The target was a Knr4/Smi1-like domain-containing protein from Nostoc.

Target sequence: MINNIQKLRERLFTSGIVTNEQELQGCTSEEIAYIESKYGVLPKTYREILGLLGHSAGKLVRGSEFEFYFERLIKMNEWQRESLLESIAEGDECTTLPDNAFCICALHGDPWFIIADGQDDSCVYFLHDDCITIKEASKSVMDWIEGFVEQAEYLINRGLR

Starting minibinder sequence: KKRRLQKAFIKLYHEEKNKFGIDVELDYDDINEIEFDLDAEGDDEELFEKFMPKLEEFLEKKR

A model of the two together, with the target as the first chain:
């Protein structure tokens, strides 16, 4: 179980997901502040993850269809909101995301998001393909990132990544 | 309807990218510029055939 940022960092190296320091690139404080200026104060746990690996973390997520890293996140978040509003304007039954929701990854356009309300942690929510149903996907940000770590470890151990 | 079609295109793009090792990232600004047939219906294979010309055009712009 990964329960703090230092254990996450250690596991990235010991697993072989990250093989050298250059492969591990975090967001700057300016990039994190930019997110917070638009969405609200991020949970401490996610802020720490962005600071550790927001731009790259070796084989983590690599080769998957998930949009996960910072260079994709800003425009993905804008697209999520714009496309949902556009669907509503077209008369579709779609929900909107809370103003303080920040999408932390997406698969085929369907987002996982957290609530930027300044708490130390957040549940991770998923907006279902129907664009109405919001479900809790993970009880915590650390549980969410652990899922990606476990998948990367599995694939590495089988020689597929 | 537009969001549904955009998601279908994103999925098909990722599948073709992974299948053929294409190293071109799909930008959301580019997705917004694609003109979809809003009456398009069908499963992924049917949508793929309709989107393939758009995908090819998009990839040529990125080269």
């Amino acid at each position: 179980m990964i329960n703090n940022i230092q254990k996450l960092r250690e596991r990235l190296f010991t697993s072989g997901i990250v093989t050298n320091e250059q492969e591990l690139q975090g967001c700057t404080s300016e990039e994190i502040a930019y997110i917070e200026s638009k969405y609200g104060v991020l949970p401490k746990t996610y802020r720490e993850i962005l600071g550790l690996l927001g731009h790259s973390a070796g084989k983590l997520v690599r080769g998957s269809e998930f949009e996960f890293y910072f260079e994709r996140l800003i425009k993905m978040n804008e697209w999520q909101r714009e496309s949902l509003l556009e669907s509503i304007a077209e008369g579709d039954e779609c929900t909107t995301l809370p103003d303080n929701a920040f999408c932390i990854c997406a698969l085929h356009g369907d987002p996982w998001f957290i609530i930027a309300d300044g708490q130390d942690d957040s549940c991770v929510y998923f907006l279902h393909d129907d664009c109405i149903t919001i479900k809790e996907a993970s009880k915590s940000v650390m549980d969410w990132i652990e899922g990606f770590v476990e998948q990367a470890e599995y694939l590495i151990n089988r020689g597929l990544r | 309807k537009k969001r549904r079609l955009q998601k279908a295109f994103i999925k098909l793009y990722h599948e073709e990218k992974n299948k053929f090792g294409i190293d071109v990232e799909l930008d959301y600004d580019d997705i917004n510029e694609i003109e979809f047939d809003l009456d398009a219906e069908g499963d992924d294979e049917e949508l793929f055939e309709k989107f393939m010309p758009k995908l090819e055009e998009f990839l040529e712009k990125k080269r």

Nothing here was measured at the bench; every structure and outcome was a computational prediction.

The first mutant, K50E/M52L, changed two residues in the binder's third helix, neither in steady contact with the target. The predicted effect on binding was favorable, and this became the baseline, the design on which further mutations were made and judged. The new residues also stayed clear of the target, while binder Arg3 lost a hydrogen bond to the backbone of target Gly109 and binder Ile10 drew away from target Trp79. These contacts did not explain the gain.

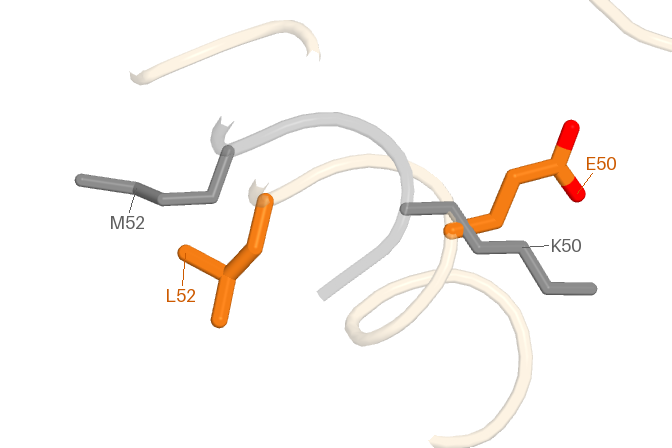
K50E/M52L is shown with old side chains in gray and new ones in orange; target residues, blue in close-ups, are too distant to appear. The close-ups each come from a single predicted structure, whose polar contacts are dashed; the discussion ignores those that don't recur across predictions.

R3Q/K11H altered the first helix. Binder Arg3 had lain against target Trp79, Ser83 and Leu84 and hydrogen-bonded to Gln80 and Ser83, while binder Lys11 rested on target His108. Per the model, the pair probably impaired recognition severely, and the baseline stood. The binder could no longer be placed reliably. Glutamine lacks arginine's reach and flat, charged tip, which may have mattered beside a tryptophan ring, although K11H could have contributed.

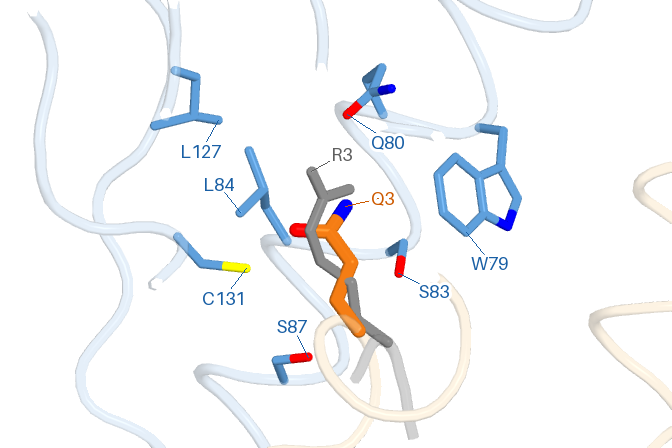
R3Q is shown with target residues including Trp79, Gln80, Ser83 and Leu84.

H14L/L26Y replaced binder His14, which touched target Glu65 and His108 and hydrogen-bonded to the Ser64 backbone, and binder Leu26, a loop residue whose backbone bonded to target Arg72. The computed verdict was a greatly impaired binder, and it was dropped. No dependable bound arrangement emerged. Leucine cannot make histidine's side-chain hydrogen bonds, and tyrosine may have distorted the loop, but the effects could not be separated.

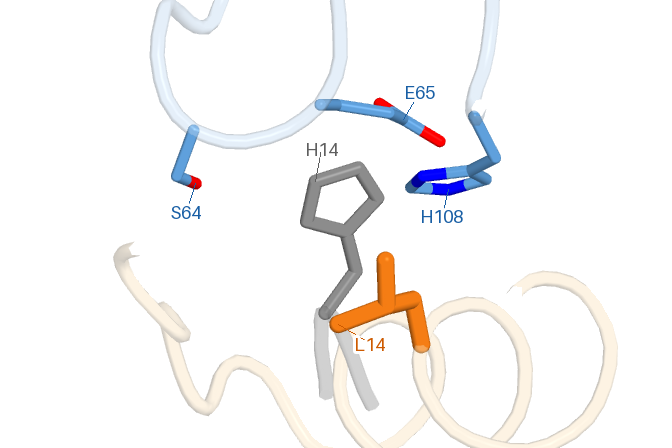
H14L is shown with target Ser64, Glu65 and His108.

R3E/I31V changed binder Arg3, seated against target Trp79, Ser83 and Leu84, and binder Ile31 in the second helix, which grazed target Trp79. The expected effect on affinity was strongly detrimental, so neither mutation was kept. The binding position became uncertain. A plausible cause was the exchange of a long positive side chain for a shorter negative one near an acidic surface, though I31V was not tested alone.

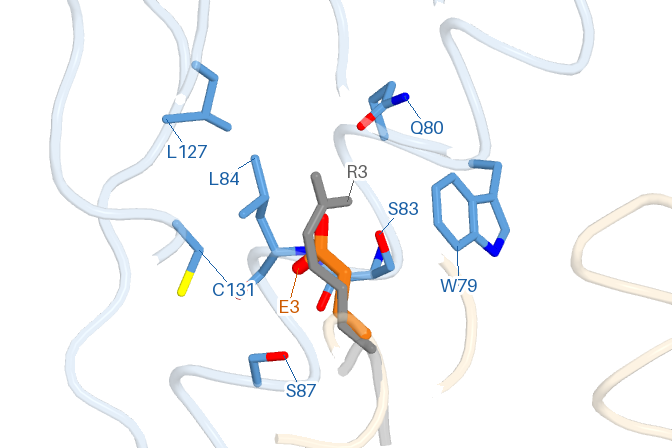
R3E is overlaid on the baseline pose, with target residues including Trp79, Gln80, Ser83 and Leu84.

K1Y/D29R replaced the binder's terminal Lys1, whose backbone hydrogen-bonded to target Glu90 and Asp92, and its second-helix Asp29, which formed a salt bridge with target Lys75. The prediction marked the pair as sharply affinity-reducing, and it was set aside. There was no trustworthy complex to inspect. Arginine may have repelled the lysine that aspartate had attracted, and the terminal tyrosine may have carried its own cost.

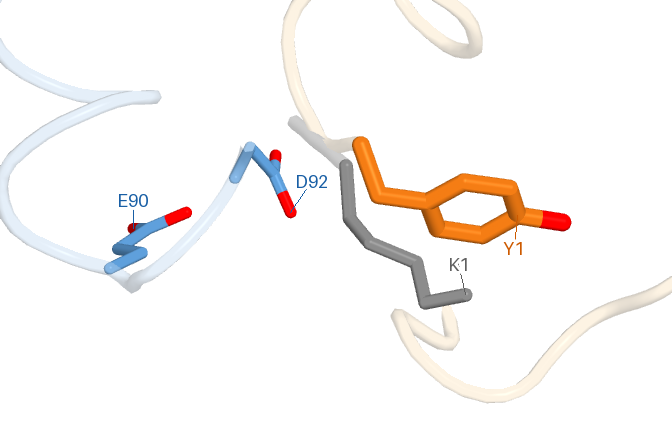
K1Y is shown with target Glu90 and Asp92.

N18W/Y28R changed binder Asn18 in the first helix, hydrogen-bonded to target Glu65, and binder Tyr28 in the second, nestled among target Glu67, Lys75, Met76 and Trp79. The modelled effect on binding was highly detrimental, leaving the baseline unchanged. Binder Trp18 found no steady partner. Binder Arg28 formed a salt bridge with target Glu67 and still lay against Lys75 and Trp79, but not Met76. A charge pair was perhaps a poor substitute for an aromatic ring in this partly nonpolar site, though the lost Asn18 bond may also have counted.

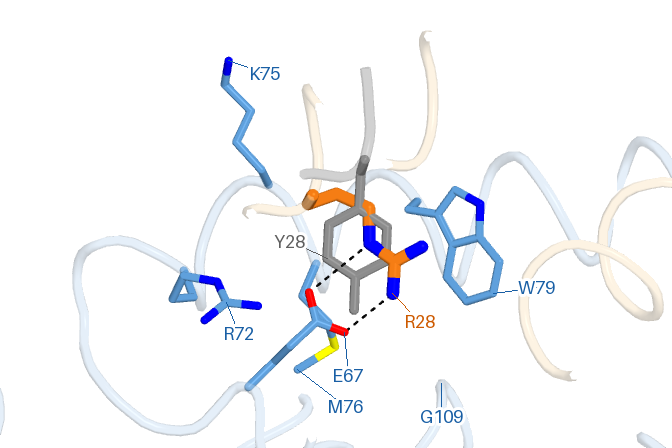
Y28R is shown with target residues including Glu67, Lys75, Met76 and Trp79.

K7R/K11E altered two first-helix lysines. Binder Lys7 had touched target Gly109, paired with Asp110 and hydrogen-bonded to the Asp129 backbone; binder Lys11 leaned on target His108. According to the model, recognition probably suffered, and the mutant was discarded. Binder Arg7 kept the salt bridge and touched target Asp129 without the backbone bond, while binder Glu11 still met target His108. Lysine's compact tip may have fitted better at position 7, or the added negative charge may have been unwelcome near the target's aspartates.

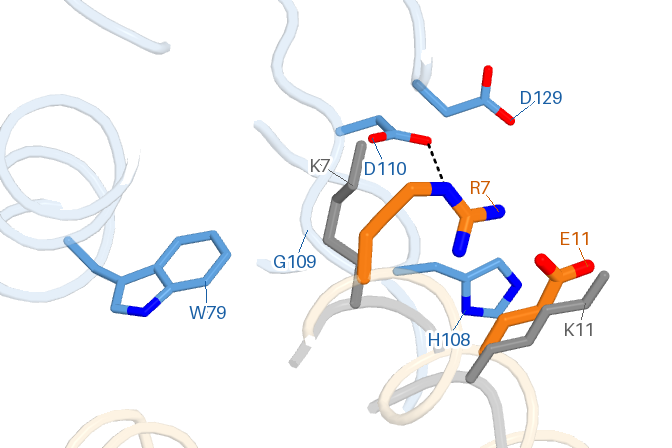
K7R/K11E is shown with target Trp79, His108, Gly109, Asp110 and Asp129.

E15F/N18D lay farther along that helix, where binder Glu15 had no steady contact and binder Asn18 bonded to target Glu65. The predicted verdict was an improved binder, and it became the baseline. Binder Phe15 brushed target His108. Binder Asp18 gained a salt bridge to target Arg62 and a hydrogen bond to Ser64, despite sitting near the like charge of Glu65. These bonds may have helped, but so might the removal of the binder's Glu15 from beside an acidic target.

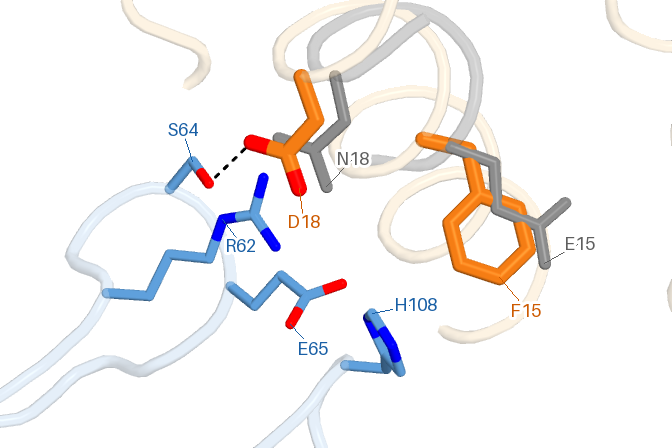
E15F/N18D is shown with target Arg62, Ser64, Glu65 and His108.

I10Y/D18K/Y28S changed the binder's first-helix Ile10, which touched target His108; its Asp18, linked to target Arg62 and Ser64; and its Tyr28, which filled the site around target Met76 and hydrogen-bonded to Glu67. The computed effect on affinity was very detrimental, and none was retained. Binder Tyr10 reached target Trp79 as well as His108, but binder Lys18 had no steady partner and binder Ser28 kept only target Trp79. Serine probably left the aromatic site underfilled, with the losses at position 18 possibly adding to the cost.

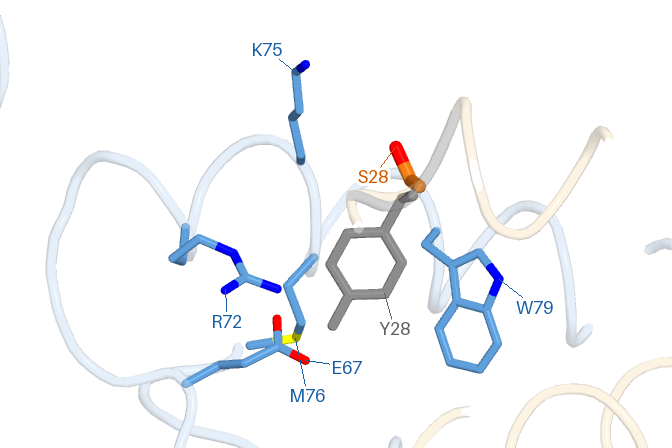
Y28S is shown with target Glu67, Arg72, Lys75, Met76 and Trp79.

F15K/D18N/D27G replaced binder Phe15, lightly touching target His108; binder Asp18, bonded to target Arg62 and Ser64; and the binder's loop residue Asp27, which skimmed target Arg72. The combination was predicted to be affinity-enhancing and became the baseline. Binder Lys15 made no steady contact, the restored Asn18 bonded to target Glu65 again, and binder Gly27 still skimmed target Arg72. Binder Arg3 also regained its bond to target Gly109. A more positive net charge may have suited the acidic surface, or glycine may have relaxed the loop.

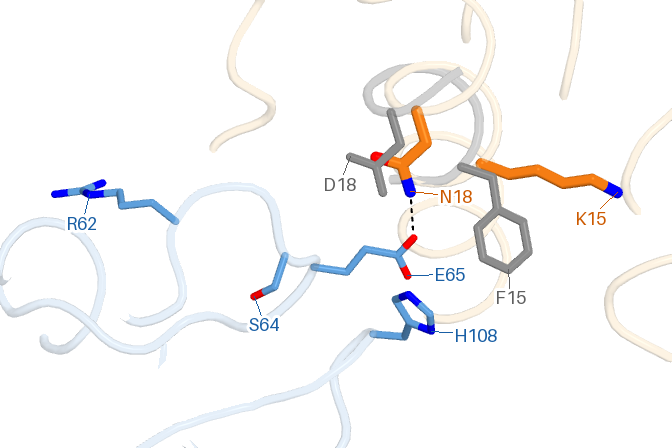
F15K and D18N are shown with target Arg62, Ser64, Glu65 and His108.

K7Y/L26A exchanged binder Lys7, engaged with target Gly109, Asp110 and Asp129, and binder Leu26, backbone-bonded to target Arg72. Per the model, recognition was probably much weakened, and the baseline held. The binder had no well-defined placement. Tyrosine could not preserve the salt bridge, a likely cost, and alanine may have given the loop less support.

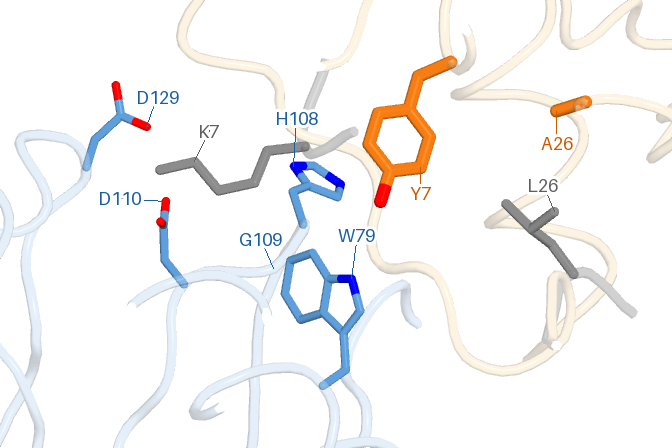
K7Y/L26A is overlaid on the baseline pose, with target Trp79, His108, Gly109, Asp110 and Asp129.

K2L/H14S/Y28M changed the binder's first-helix Lys2, salt-bridged to target Glu86 and backbone-bonded to Glu90; its His14, against target Glu65 and His108; and its Tyr28, in the site between target Glu67 and Trp79. The modelled verdict was a badly impaired binder, which was not kept. Binder Leu2 and Ser14 made only glancing contacts. Binder Met28 still lay against target Lys75, Met76 and Trp79 but lost Glu67. Nonpolar packing apparently could not make up for weaker contacts with the target's glutamates at all three positions.

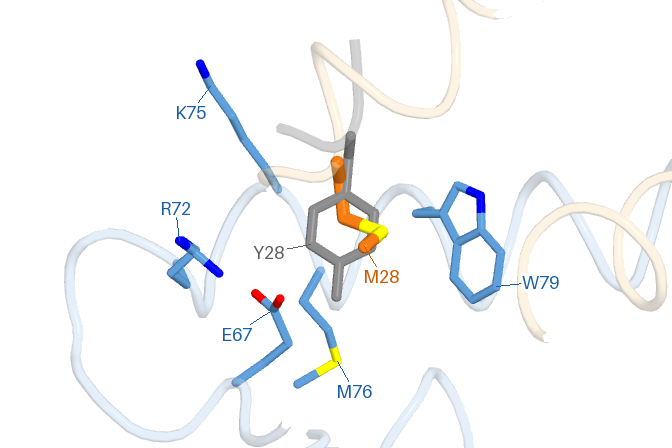
Y28M is shown with target Glu67, Arg72, Lys75, Met76 and Trp79.

K1Y/N32F replaced binder Lys1, backbone-bonded to target Glu90 and Asp92, and the binder's second-helix Asn32, which just reached target Trp79 and Glu82. The predicted effect on binding was strongly unfavorable, and the baseline remained. Binder Tyr1 kept the backbone bonds and binder Phe32 settled against target Trp79 and Glu82, although binder Lys2 lost its bond to target Glu90. The contacts did not explain so large a drop.

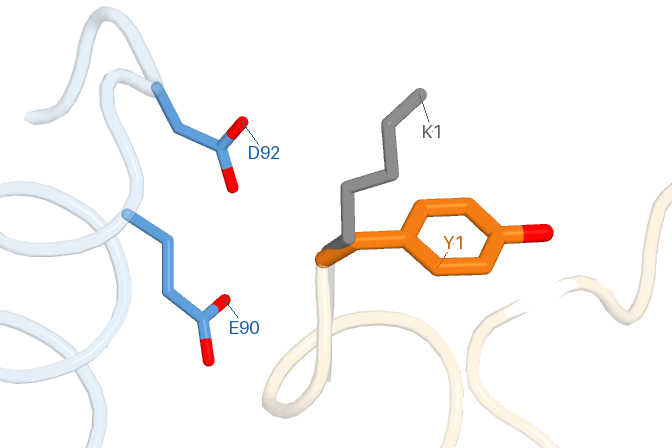
K1Y is shown beside target Glu90 and Asp92.

R3S/K7Q/K11H altered one face of the binder's first helix, where Arg3, Lys7 and Lys11 met the target around Trp79, Asp110 and His108, respectively. The expected effect on affinity was severely detrimental, and the mutant was dropped. No reliable complex was obtained. Removing this stripe of long, positive side chains probably sacrificed both packing and electrostatic attraction.

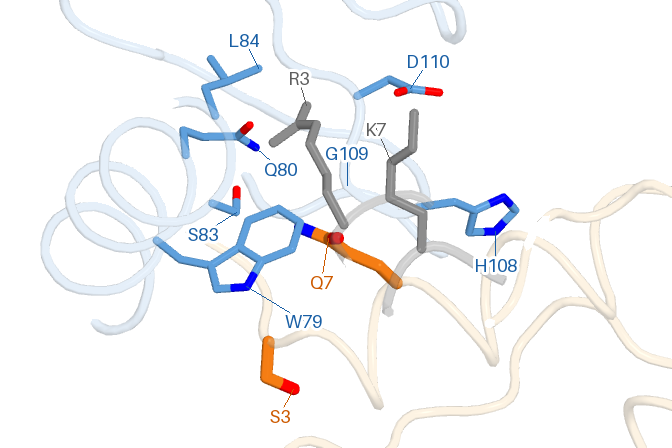
R3S and K7Q are overlaid on the baseline pose, with target residues including Trp79, Ser83, Gly109 and Asp110.

K1S/H14M changed binder Lys1, backbone-bonded to target Glu90 and Asp92, and binder His14, resting on target Glu65 and His108. The prediction was roughly affinity-neutral, so the baseline was retained. Binder Ser1 only brushed the target, and binder Asn18 lost its hydrogen bond, but binder Met14 touched target Glu65, Glu67 and His108. Either both original side chains were replaceable, or methionine's packing offset the losses.

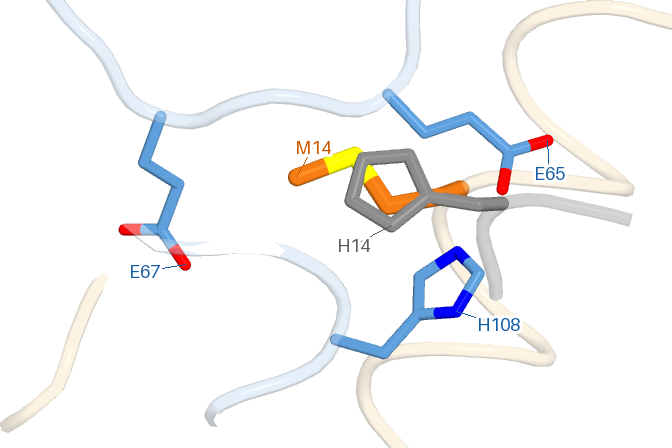
H14M is shown with target Glu65, Glu67 and His108.

K11A/G27D/L38I replaced binder Lys11, on target His108, and the binder's loop residues Gly27 and Leu38, which grazed target Arg72 and Glu90, respectively. The computed effect on binding was highly detrimental, and the mutations were discarded. Binder Ala11 and Asp27 kept their predecessors' contacts, Ile38 had no steady one, and hydrogen bonds from binder Lys2 and Asn18 disappeared. These modest changes suggested that the shift toward negative charge may have mattered more.

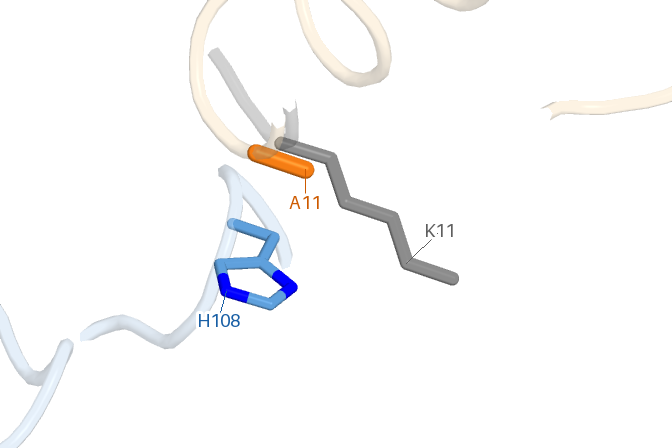
K11A is shown with target His108.

K7N/L26Q changed binder Lys7, linked to target Asp110 and Asp129, and binder Leu26, backbone-bonded to target Arg72. Per the model, the pair probably impaired recognition greatly, and the baseline stood. The binder's position was again unresolved. Short, neutral asparagine could not supply the salt bridge, and a polar glutamine may have unsettled the loop.

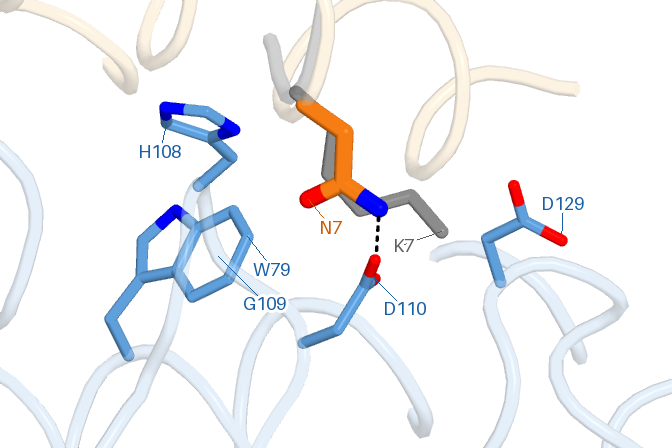
K7N is shown with target Trp79, His108, Gly109, Asp110 and Asp129.

The best design overall came from the F15K/D18N/D27G mutant and differed from the start by E15K/D27G/K50E/M52L. It was predicted to bind far better than the starting design, with a confidently modelled interface.

Final sequence: KKRRLQKAFIKLYHKEKNKFGIDVELGYDDINEIEFDLDAEGDDEELFEEFLPKLEEFLEKKR

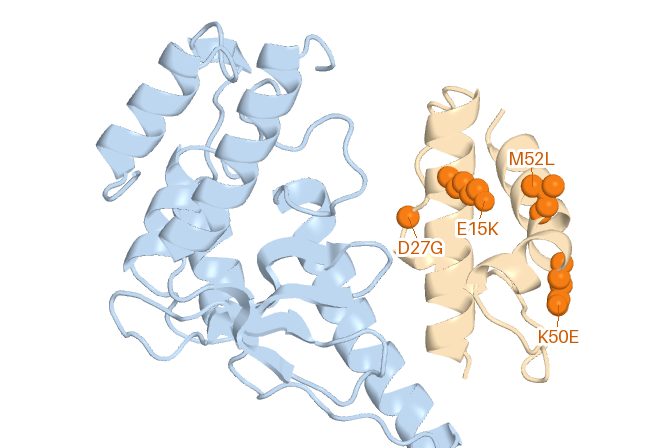
The final complex is shown with the target in pale blue, the binder in pale orange and side chains that differ from the start as orange spheres.

Taken together, the predictions favored long, positive side chains along the binder's first helix: Lys2 at target Glu86, Arg3 against target Trp79, Gln80, Ser83 and Leu84, Lys7 at target Asp110 and Asp129, and Lys11 on target His108. Binder Gln6, never varied, and Ile10 added contacts with target Trp79 and His108, respectively. In the binder's second helix they favored Tyr28, offering a ring to target Met76 and Trp79 and a hydrogen bond to Glu67, and an acidic Asp29 opposite target Lys75. There was some latitude at binder position 14, for histidine or methionine, and at 18, for asparagine or aspartate.

The predictions disfavored mutants that stripped positive charge from the first helix's contact face, replaced binder Leu26 or Tyr28, reversed the charge at position 29 or put tyrosine at position 1. Because every mutant combined mutations, each of these preferences remained an inference.